Mutating a minibinder against a TssQ family lipoprotein

The target is a TssQ family lipoprotein from Oxalobacteraceae, associated with the type VI secretion system; the sequence may represent one domain of it. Its binding site combines helical surface with loops, and the binder is a 65-residue minibinder.

Target sequence: MNLPIKLIIAFSLAGCASTQNAPAPAPAPAPAPAQPAPPSADTVALRDGIGLYNQGDFNGAIKRLGAAEITSGGSKARQLEALKYQAFSYCVTARKALCGKQFEKALKLDPAFDLAPGEHGHPLWGPVFTRLKKAK

Starting binder: MSKEELKKKLKEIIQEEIEIAKLMKSLSEEEYENGSGGRRELAEKLINLYEYLFVELVLEKNKLD

Here is the predicted structure of the unmutated complex.
Amino acid sequence: MNLPIKLIIAFSLAGCASTQNAPAPAPAPAPAPAQPAPPSADTVALRDGIGLYNQGDFNGAIKRLGAAEITSGGSKARQLEALKYQAFSYCVTARKALCGKQFEKALKLDPAFDLAPGEHGHPLWGPVFTRLKKAK
Amino acid sequence: MSKEELKKKLKEIIQEEIEIAKLMKSLSEEEYENGSGGRRELAEKLINLYEYLFVELVLEKNKLD
């Protein structure tokens, strides 16, 4: 157990490290594997609201889709989609006047707003939307 | 089996049908995006069908509450 050997090894290692050419700063570690950016607040709120619709919680969907993240801070595209699903939720719960109001808001926001493929002609909301399109 | 146990089993069966309708709608939407011509037209009709069935099944399930 040799104090001199430990000192010599430490001195040699210190000599190498004492060149103080600490290796050039390691290149910044490669960025972690690209993680998708977190979704925006309006995207999260929209997904949550459509999820509630798909669970059959129509009142929950209406409430979530009215969140400020969408109505105040959201993109036009997400605002339109939220209004559409609010209208669907109203129409399927026999609230046709409120259904029509949400479609009207969507058409005011974007006069080119239209239902997605397969959404036209639905018995509960199709007549409401068609009437509003004709009235334009 | 009690009336409440029977309603619970019926809600479970309806919930399985709801999941199938949602899956079929999702598959039809995928076909719409990837298809053309008559296949795309059929996919649009299937989206319409399965959205309608989804709503009706959800409303029937909710009546059992």

On the target, Tyr53, Asn54, Phe58 and Val92 lie in helices, while Gly56 and the stretch from Pro117 to Trp125 lie in loops. The binder faces them mainly with its second helix, joined by positions 22 and 32 of its first. All structures and binding effects here are computed, not measured. Each variant is made from, and compared with, the best design so far, called the incumbent.

1. Val58, on the binder's second helix, rests against target Gly56 and Phe58. What does V58A do? Prediction: The mutation is predicted to be advantageous, and the variant becomes the incumbent. Ala58 still touches target Phe58, and binder Asn62 gains a hydrogen bond to the backbone of target Gly56. The smaller side chain probably lets this end of the helix settle closer.

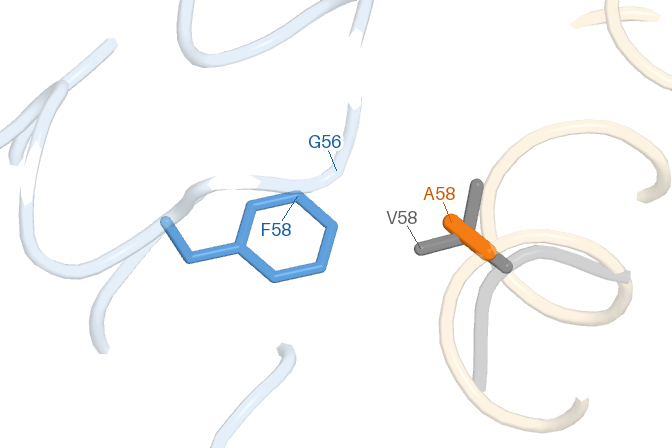
V58A beside target Gly56 and Phe58, with the old side chain in gray, the new one in orange and target residues in blue. Throughout, dashed lines are the polar contacts of just the one model drawn; the description keeps to bonds found in a majority of the models.

2. Binder Leu59 lies against target Phe58, and binder Asn62 bonds to the backbone of target Gly56. How does L59W+N62Y fare? Prediction: Predicted affinity is far lower. The variant cannot be placed reliably on the target. Two large rings may crowd this end of the site, though their effects cannot be separated.

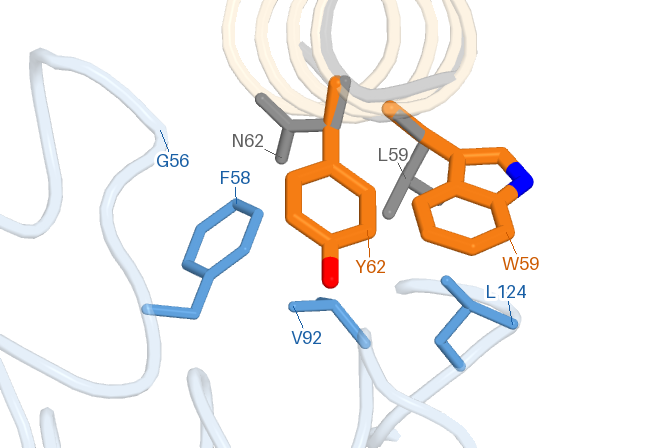
L59W+N62Y laid onto the earlier pose, with target Gly56, Phe58, Val92 and Leu124.

3. Lys22, on the binder's first helix, touches target Asn54 and bonds to its backbone; Ile47, on the second, sits against target Gly118. What follows from K22Q+I47H? Prediction: Predicted affinity is higher, and both mutations enter the incumbent. Gln22 and His47 touch the same partners, but the hydrogen bond is gone, as is the contact of binder Tyr52 with target His122. These contacts do not explain the gain, and neither mutation can be credited alone.

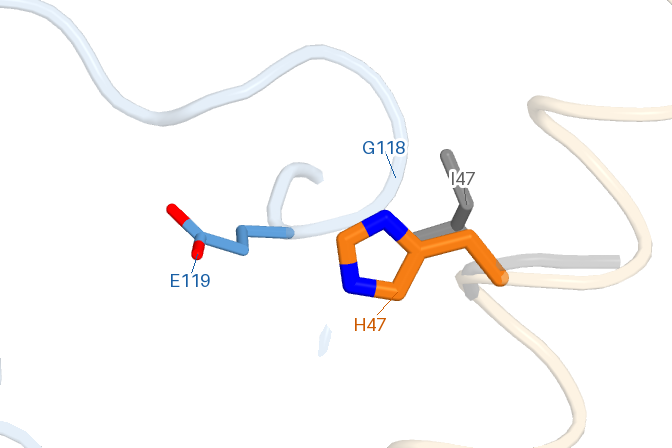
I47H near target Gly118 and Glu119, with the old binder laid onto the new pose.

4. Binder His47 and Asn48 both touch target Gly118, and Asn48 bonds to the target backbone at Gly118 and His120. What is the effect of H47I+N48T? Prediction: The pair is predicted to be advantageous, so the incumbent now carries K22Q+N48T+V58A. The restored Ile47 meets target Gly118, while Thr48 keeps the Gly118 bond, gives up the one to His120 and touches target Gly121. Binder Gln22 now bonds to the backbone of target Asn54, and binder Glu51 and Tyr52 reach target His122, although some packing by binder Gln22, Phe54 and Val55 is lost. The compact, branched threonine may seat the loop more comfortably.

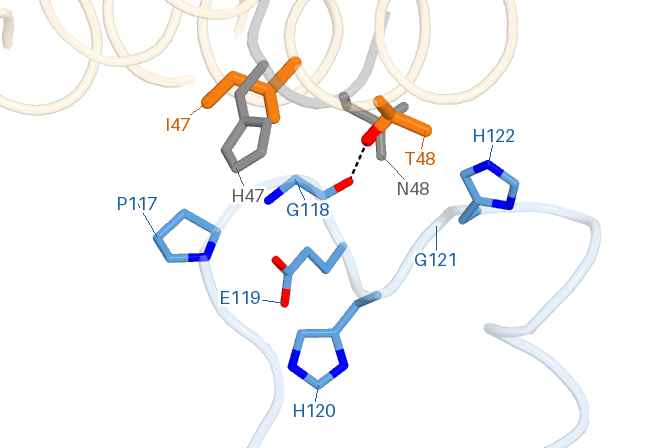
H47I+N48T against the target loop from Pro117 to His122.

5. Binder Ala58 touches target Phe58. What does A58V do in this new background? Prediction: Predicted affinity is lower, and the incumbent stays. Val58 contacts target Gly56 and Phe58, but binder Leu59 leaves Phe58 and binder Asn62 loses its bond to Gly56. This mirrors variant 1 and suggests that valine props its neighbours away from the target.

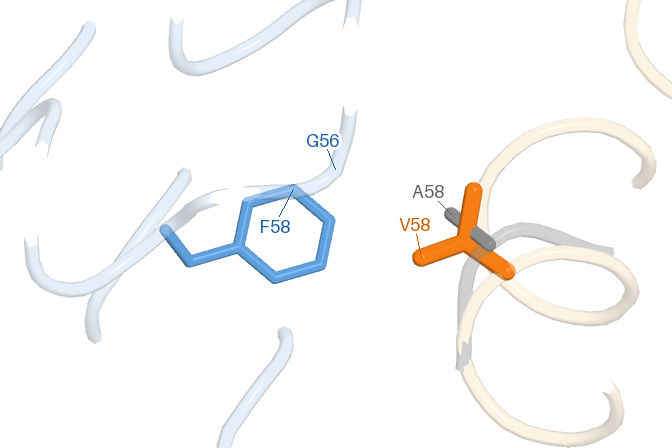
A58V with target Gly56 and Phe58.

6. Tyr32, on the binder's first helix, leans on target Pro117. How does Y32L compare? Prediction: The mutation is predicted to be damaging. Leu32 still reaches the proline, so the contacts alone give no reason. Aromatic rings often stack well against proline, and leucine may be a poorer substitute for that flat face.

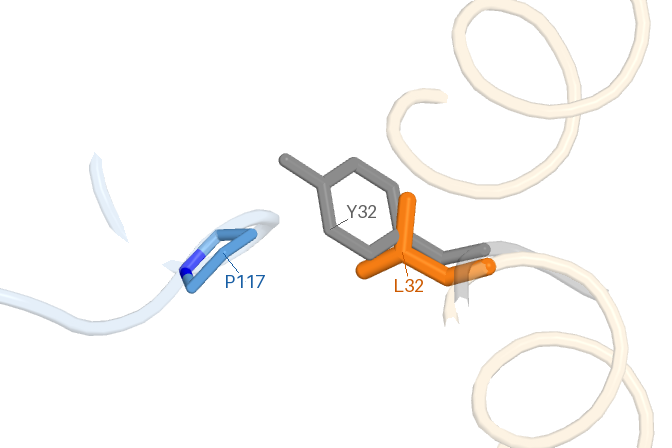
Y32L beside target Pro117.

7. On the binder's second helix, Glu56 only grazes target Leu124, and Ala58 meets target Phe58. What happens with E56D+A58N? Prediction: Predicted affinity is much lower, and no dependable binding arrangement emerges. Both new residues favor helices less than those they replace, and asparagine brings a larger, polar group beside a hydrophobic ring. Either mutation could be responsible.

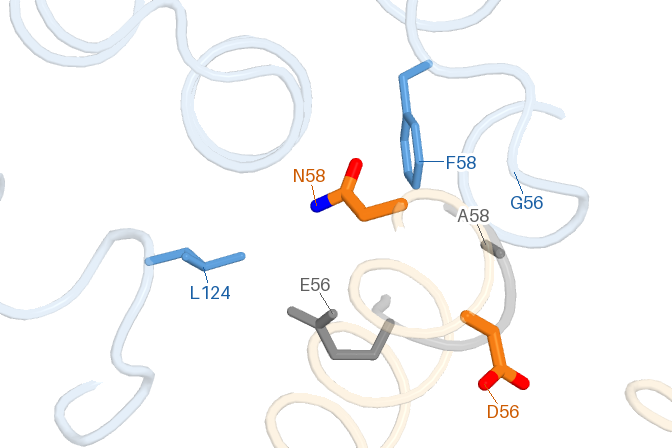
E56D+A58N laid onto the earlier pose, with target Gly56, Phe58 and Leu124.

8. Binder Leu59 rests on target Phe58. What does L59V do? Prediction: This variant has lower predicted affinity. Val59 makes only glancing contact with target Phe58 and Val92. Valine is hydrophobic too, but is probably too short to span the gap.

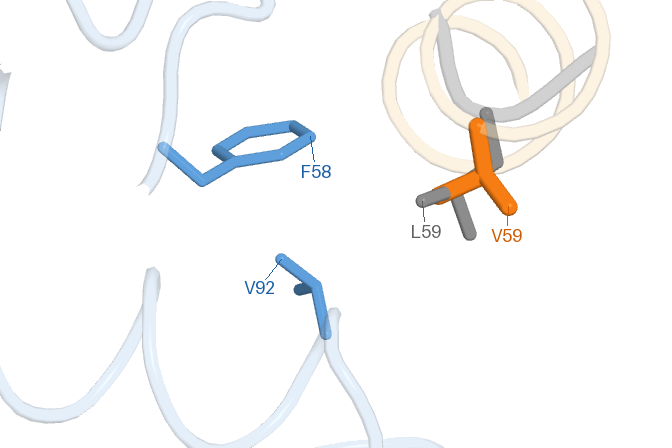
L59V with target Phe58 and Val92.

9. Take the same contact between binder Leu59 and target Phe58. How does L59F fare? Prediction: It is predicted to be damaging. Phe59 lies against target Val92 and Thr93 instead of Phe58. Binder Tyr52 gains contact with target Leu124, and binder Phe54 with target Phe58, yet these additions apparently do not replace the fit of leucine.

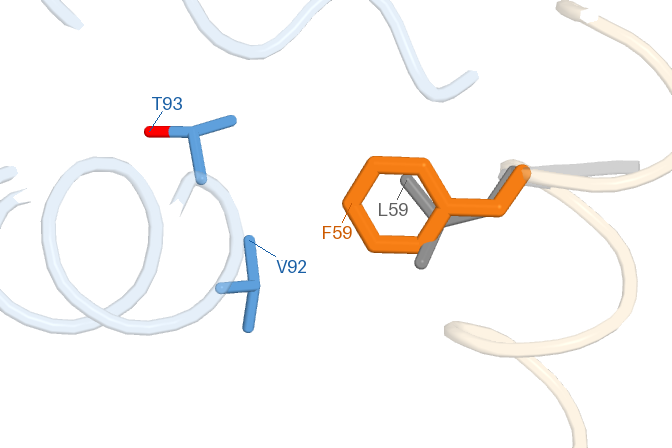
L59F near target Val92 and Thr93, with the old binder laid onto the new pose.

10. What if L59Y replaces the binder leucine that touches target Phe58? Prediction: Predicted affinity is far lower. Tyr59 finds no consistent partner on the target, although binder Phe54 picks up target Phe58. The ring probably fits poorly, and its hydroxyl may be costly to bury in this nonpolar patch.

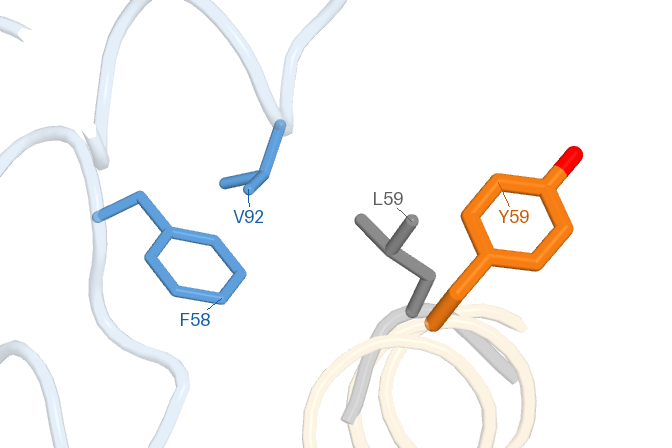
L59Y with target Phe58 and Val92.

11. Binder Thr48 bonds to the backbone of target Gly118 and touches Gly121, while binder Ala58 meets target Phe58. What comes of T48N+A58V? Prediction: The pair is predicted to be strongly damaging. Asn48 regains its bond to the backbone of target His120 but leaves Gly121, and Val58 again costs binder Leu59 and Asn62 their contacts. The drop exceeds that for A58V alone, which suggests that threonine suits position 48 better despite asparagine's extra hydrogen bonding.

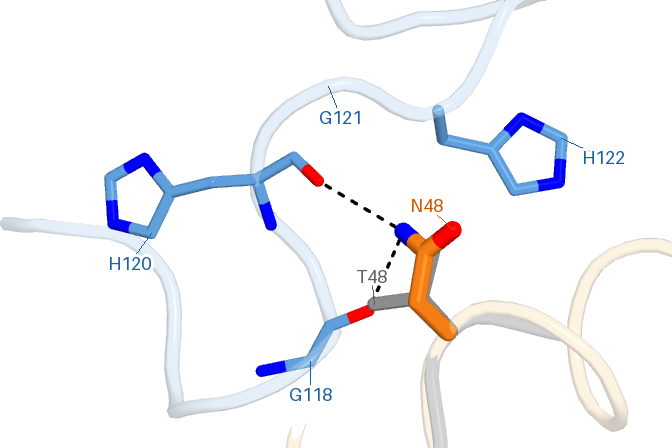
T48N with target Gly118, His120, Gly121 and His122, the old binder laid onto the new pose.

12. Binder Glu56 merely brushes target Leu124. What does the hydrophobic replacement E56L do? Prediction: Predicted affinity is much lower, with no trustworthy placement of the binder. So faint a contact does not explain the result. Glutamate may instead support the binder's own fold or its charge balance with the target.

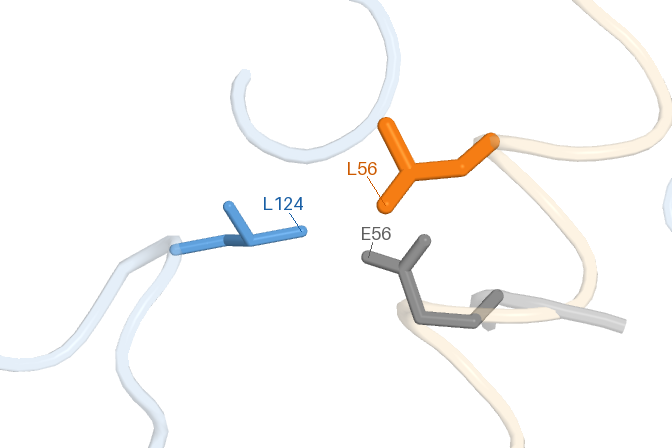
E56L laid onto the earlier pose, beside target Leu124.

13. On the binder's second helix, Glu44 touches target Pro117 and Ile47 touches target Gly118. What is the effect of E44R+I47T? Prediction: The combination is predicted to be damaging. Both new residues keep those partners, but binder Thr48 loses target Gly121. The charge reversal or the smaller, more polar residue at 47 may loosen the fit against the loop.

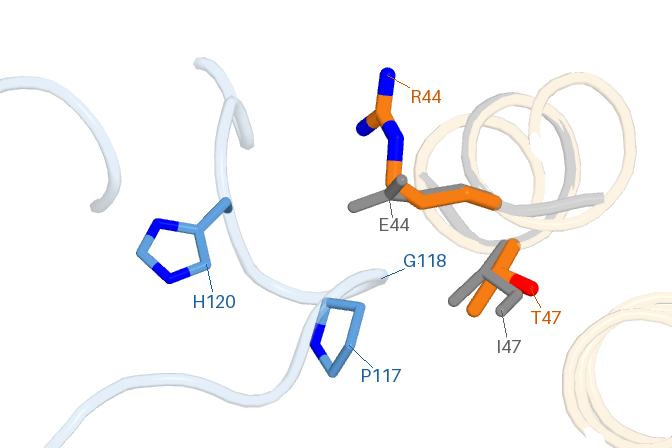
E44R+I47T with target Pro117, Gly118 and His120, the old binder laid onto the new pose.

14. Binder Glu44 and Leu59 rest on target Pro117 and Phe58, respectively. How does E44G+L59Y fare? Prediction: Its predicted affinity is far lower. The binder shifts, Gly44 scarcely reaches target Gly118, and Tyr59 holds no stable contact, though binder Glu51 and Phe54 gain packing against target Tyr53 and Phe58. L59Y alone gives a large predicted loss, so the cost of glycine is unknown.

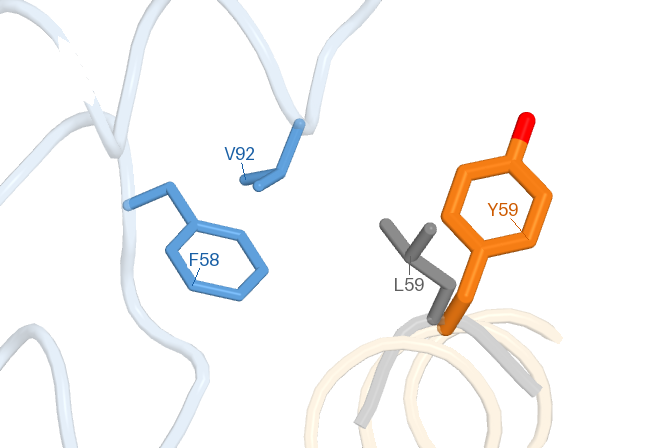
L59Y shown with target Phe58 and Val92.

15. Binder Tyr32 lies on target Pro117, and binder Ala58 on target Phe58. What follows from Y32F+A58D? Prediction: The pair is predicted to be severely damaging, and the bound arrangement is uncertain. A charged aspartate beside the target's phenyl ring seems a likelier cause than the lost tyrosine hydroxyl, but this variant isolates neither.

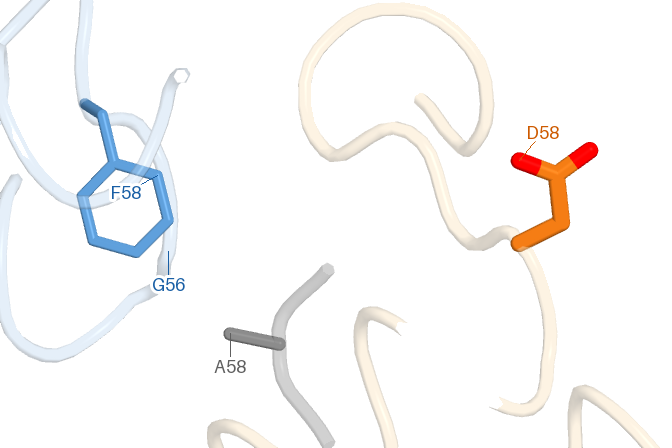
A58D laid onto the earlier pose, with target Gly56 and Phe58.

16. Binder Ile47 covers target Gly118, and binder Leu59 meets target Phe58. What does I47T+L59D do? Prediction: Predicted affinity is much lower, and the binder has no well-defined position. Two hydrophobic contact residues become polar at once, which plausibly weakens both ends of the interface; aspartate is especially costly to remove from water.

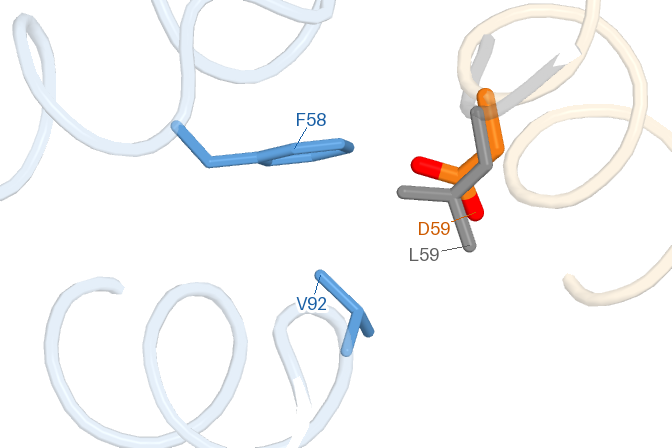
L59D laid onto the earlier pose, with target Phe58 and Val92.

17. Binder Ile47 touches target Gly118, and Val55, further along the same helix, touches target Val92. How does I47V+V55Q compare? Prediction: The variant is predicted to be strongly damaging. Val47 keeps its partner, while Gln55 bonds to target Tyr53 and His122 and lies against Val92, His122 and Trp125. Binder Tyr52 and Phe54 gain contacts too, so the contacts do not explain the loss. Burying the amide may cost more than its hydrogen bonds repay, though I47V could contribute.

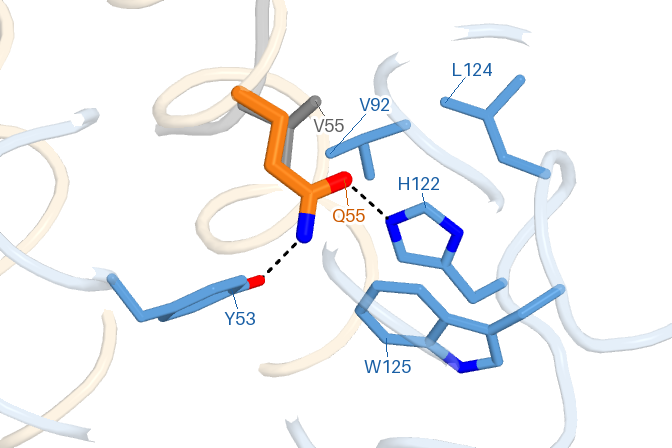
V55Q among target Tyr53, Val92, His122, Leu124 and Trp125.

18. Binder Tyr32 leans on target Pro117, and binder Val55 on target Val92. What happens with Y32F+V55A? Prediction: Predicted affinity is lower. Both new residues keep their partners, and binder Tyr52 and Phe54 gain target Leu124 and Phe58, but binder Leu59 loses Phe58. A smaller residue at 55 may change how the helix sits, although the missing hydroxyl at 32 could also matter.

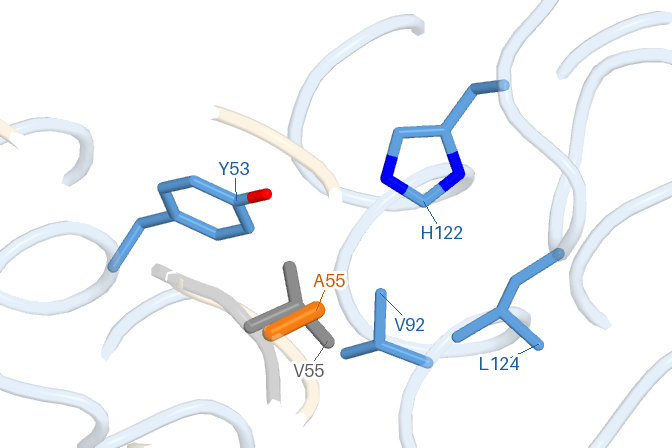
V55A among target Tyr53, Val92, His122 and Leu124.

The best design overall is variant 4, which carries K22Q+N48T+V58A and has far higher predicted affinity than the starting binder. Its interface is modelled with confidence.

Final binder: MSKEELKKKLKEIIQEEIEIAQLMKSLSEEEYENGSGGRRELAEKLITLYEYLFVELALEKNKLD

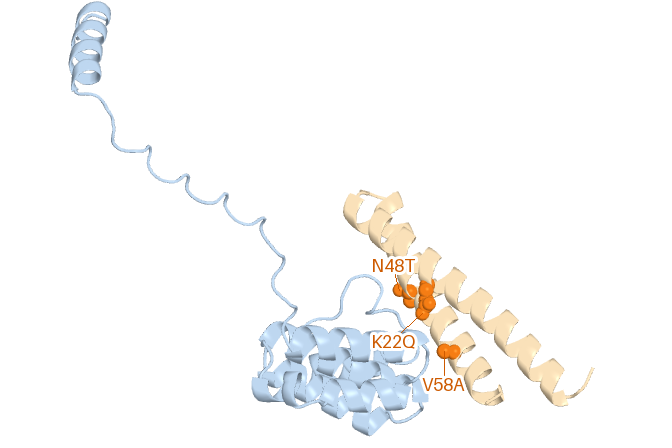
The final complex, with the target in pale blue, the binder in pale orange and the side chains that differ from the start as orange spheres.

The predictions favor a binder whose second helix spans from the target's Pro117 loop to its Phe58 patch. At the loop, they favor binder Thr48, which bonds to the backbone of target Gly118, and tyrosine over leucine at binder position 32. Binder Glu44 and Ile47 also contact the loop, and binder Gln22 bonds to the backbone of target Asn54, but their individual contributions are unresolved.

In the middle, binder Glu51 bonds to target Tyr53, binder Tyr52 covers target His122 and Pro123, and binder Phe54 covers target Tyr53 and Asn54; none of the three is mutated here. A modest hydrophobic residue, valine, appears to suit binder position 55, opposite target Val92.

Near target Phe58, the predictions favor a small alanine at binder position 58 and leucine at 59, with Asn62 free to bond to the backbone of target Gly56. They disfavor valine at 58, shorter or aromatic side chains at 59, and leucine in place of binder Glu56. Polar replacements at 55 and 58 and aspartate at 59 also look risky, although each appears only alongside another mutation.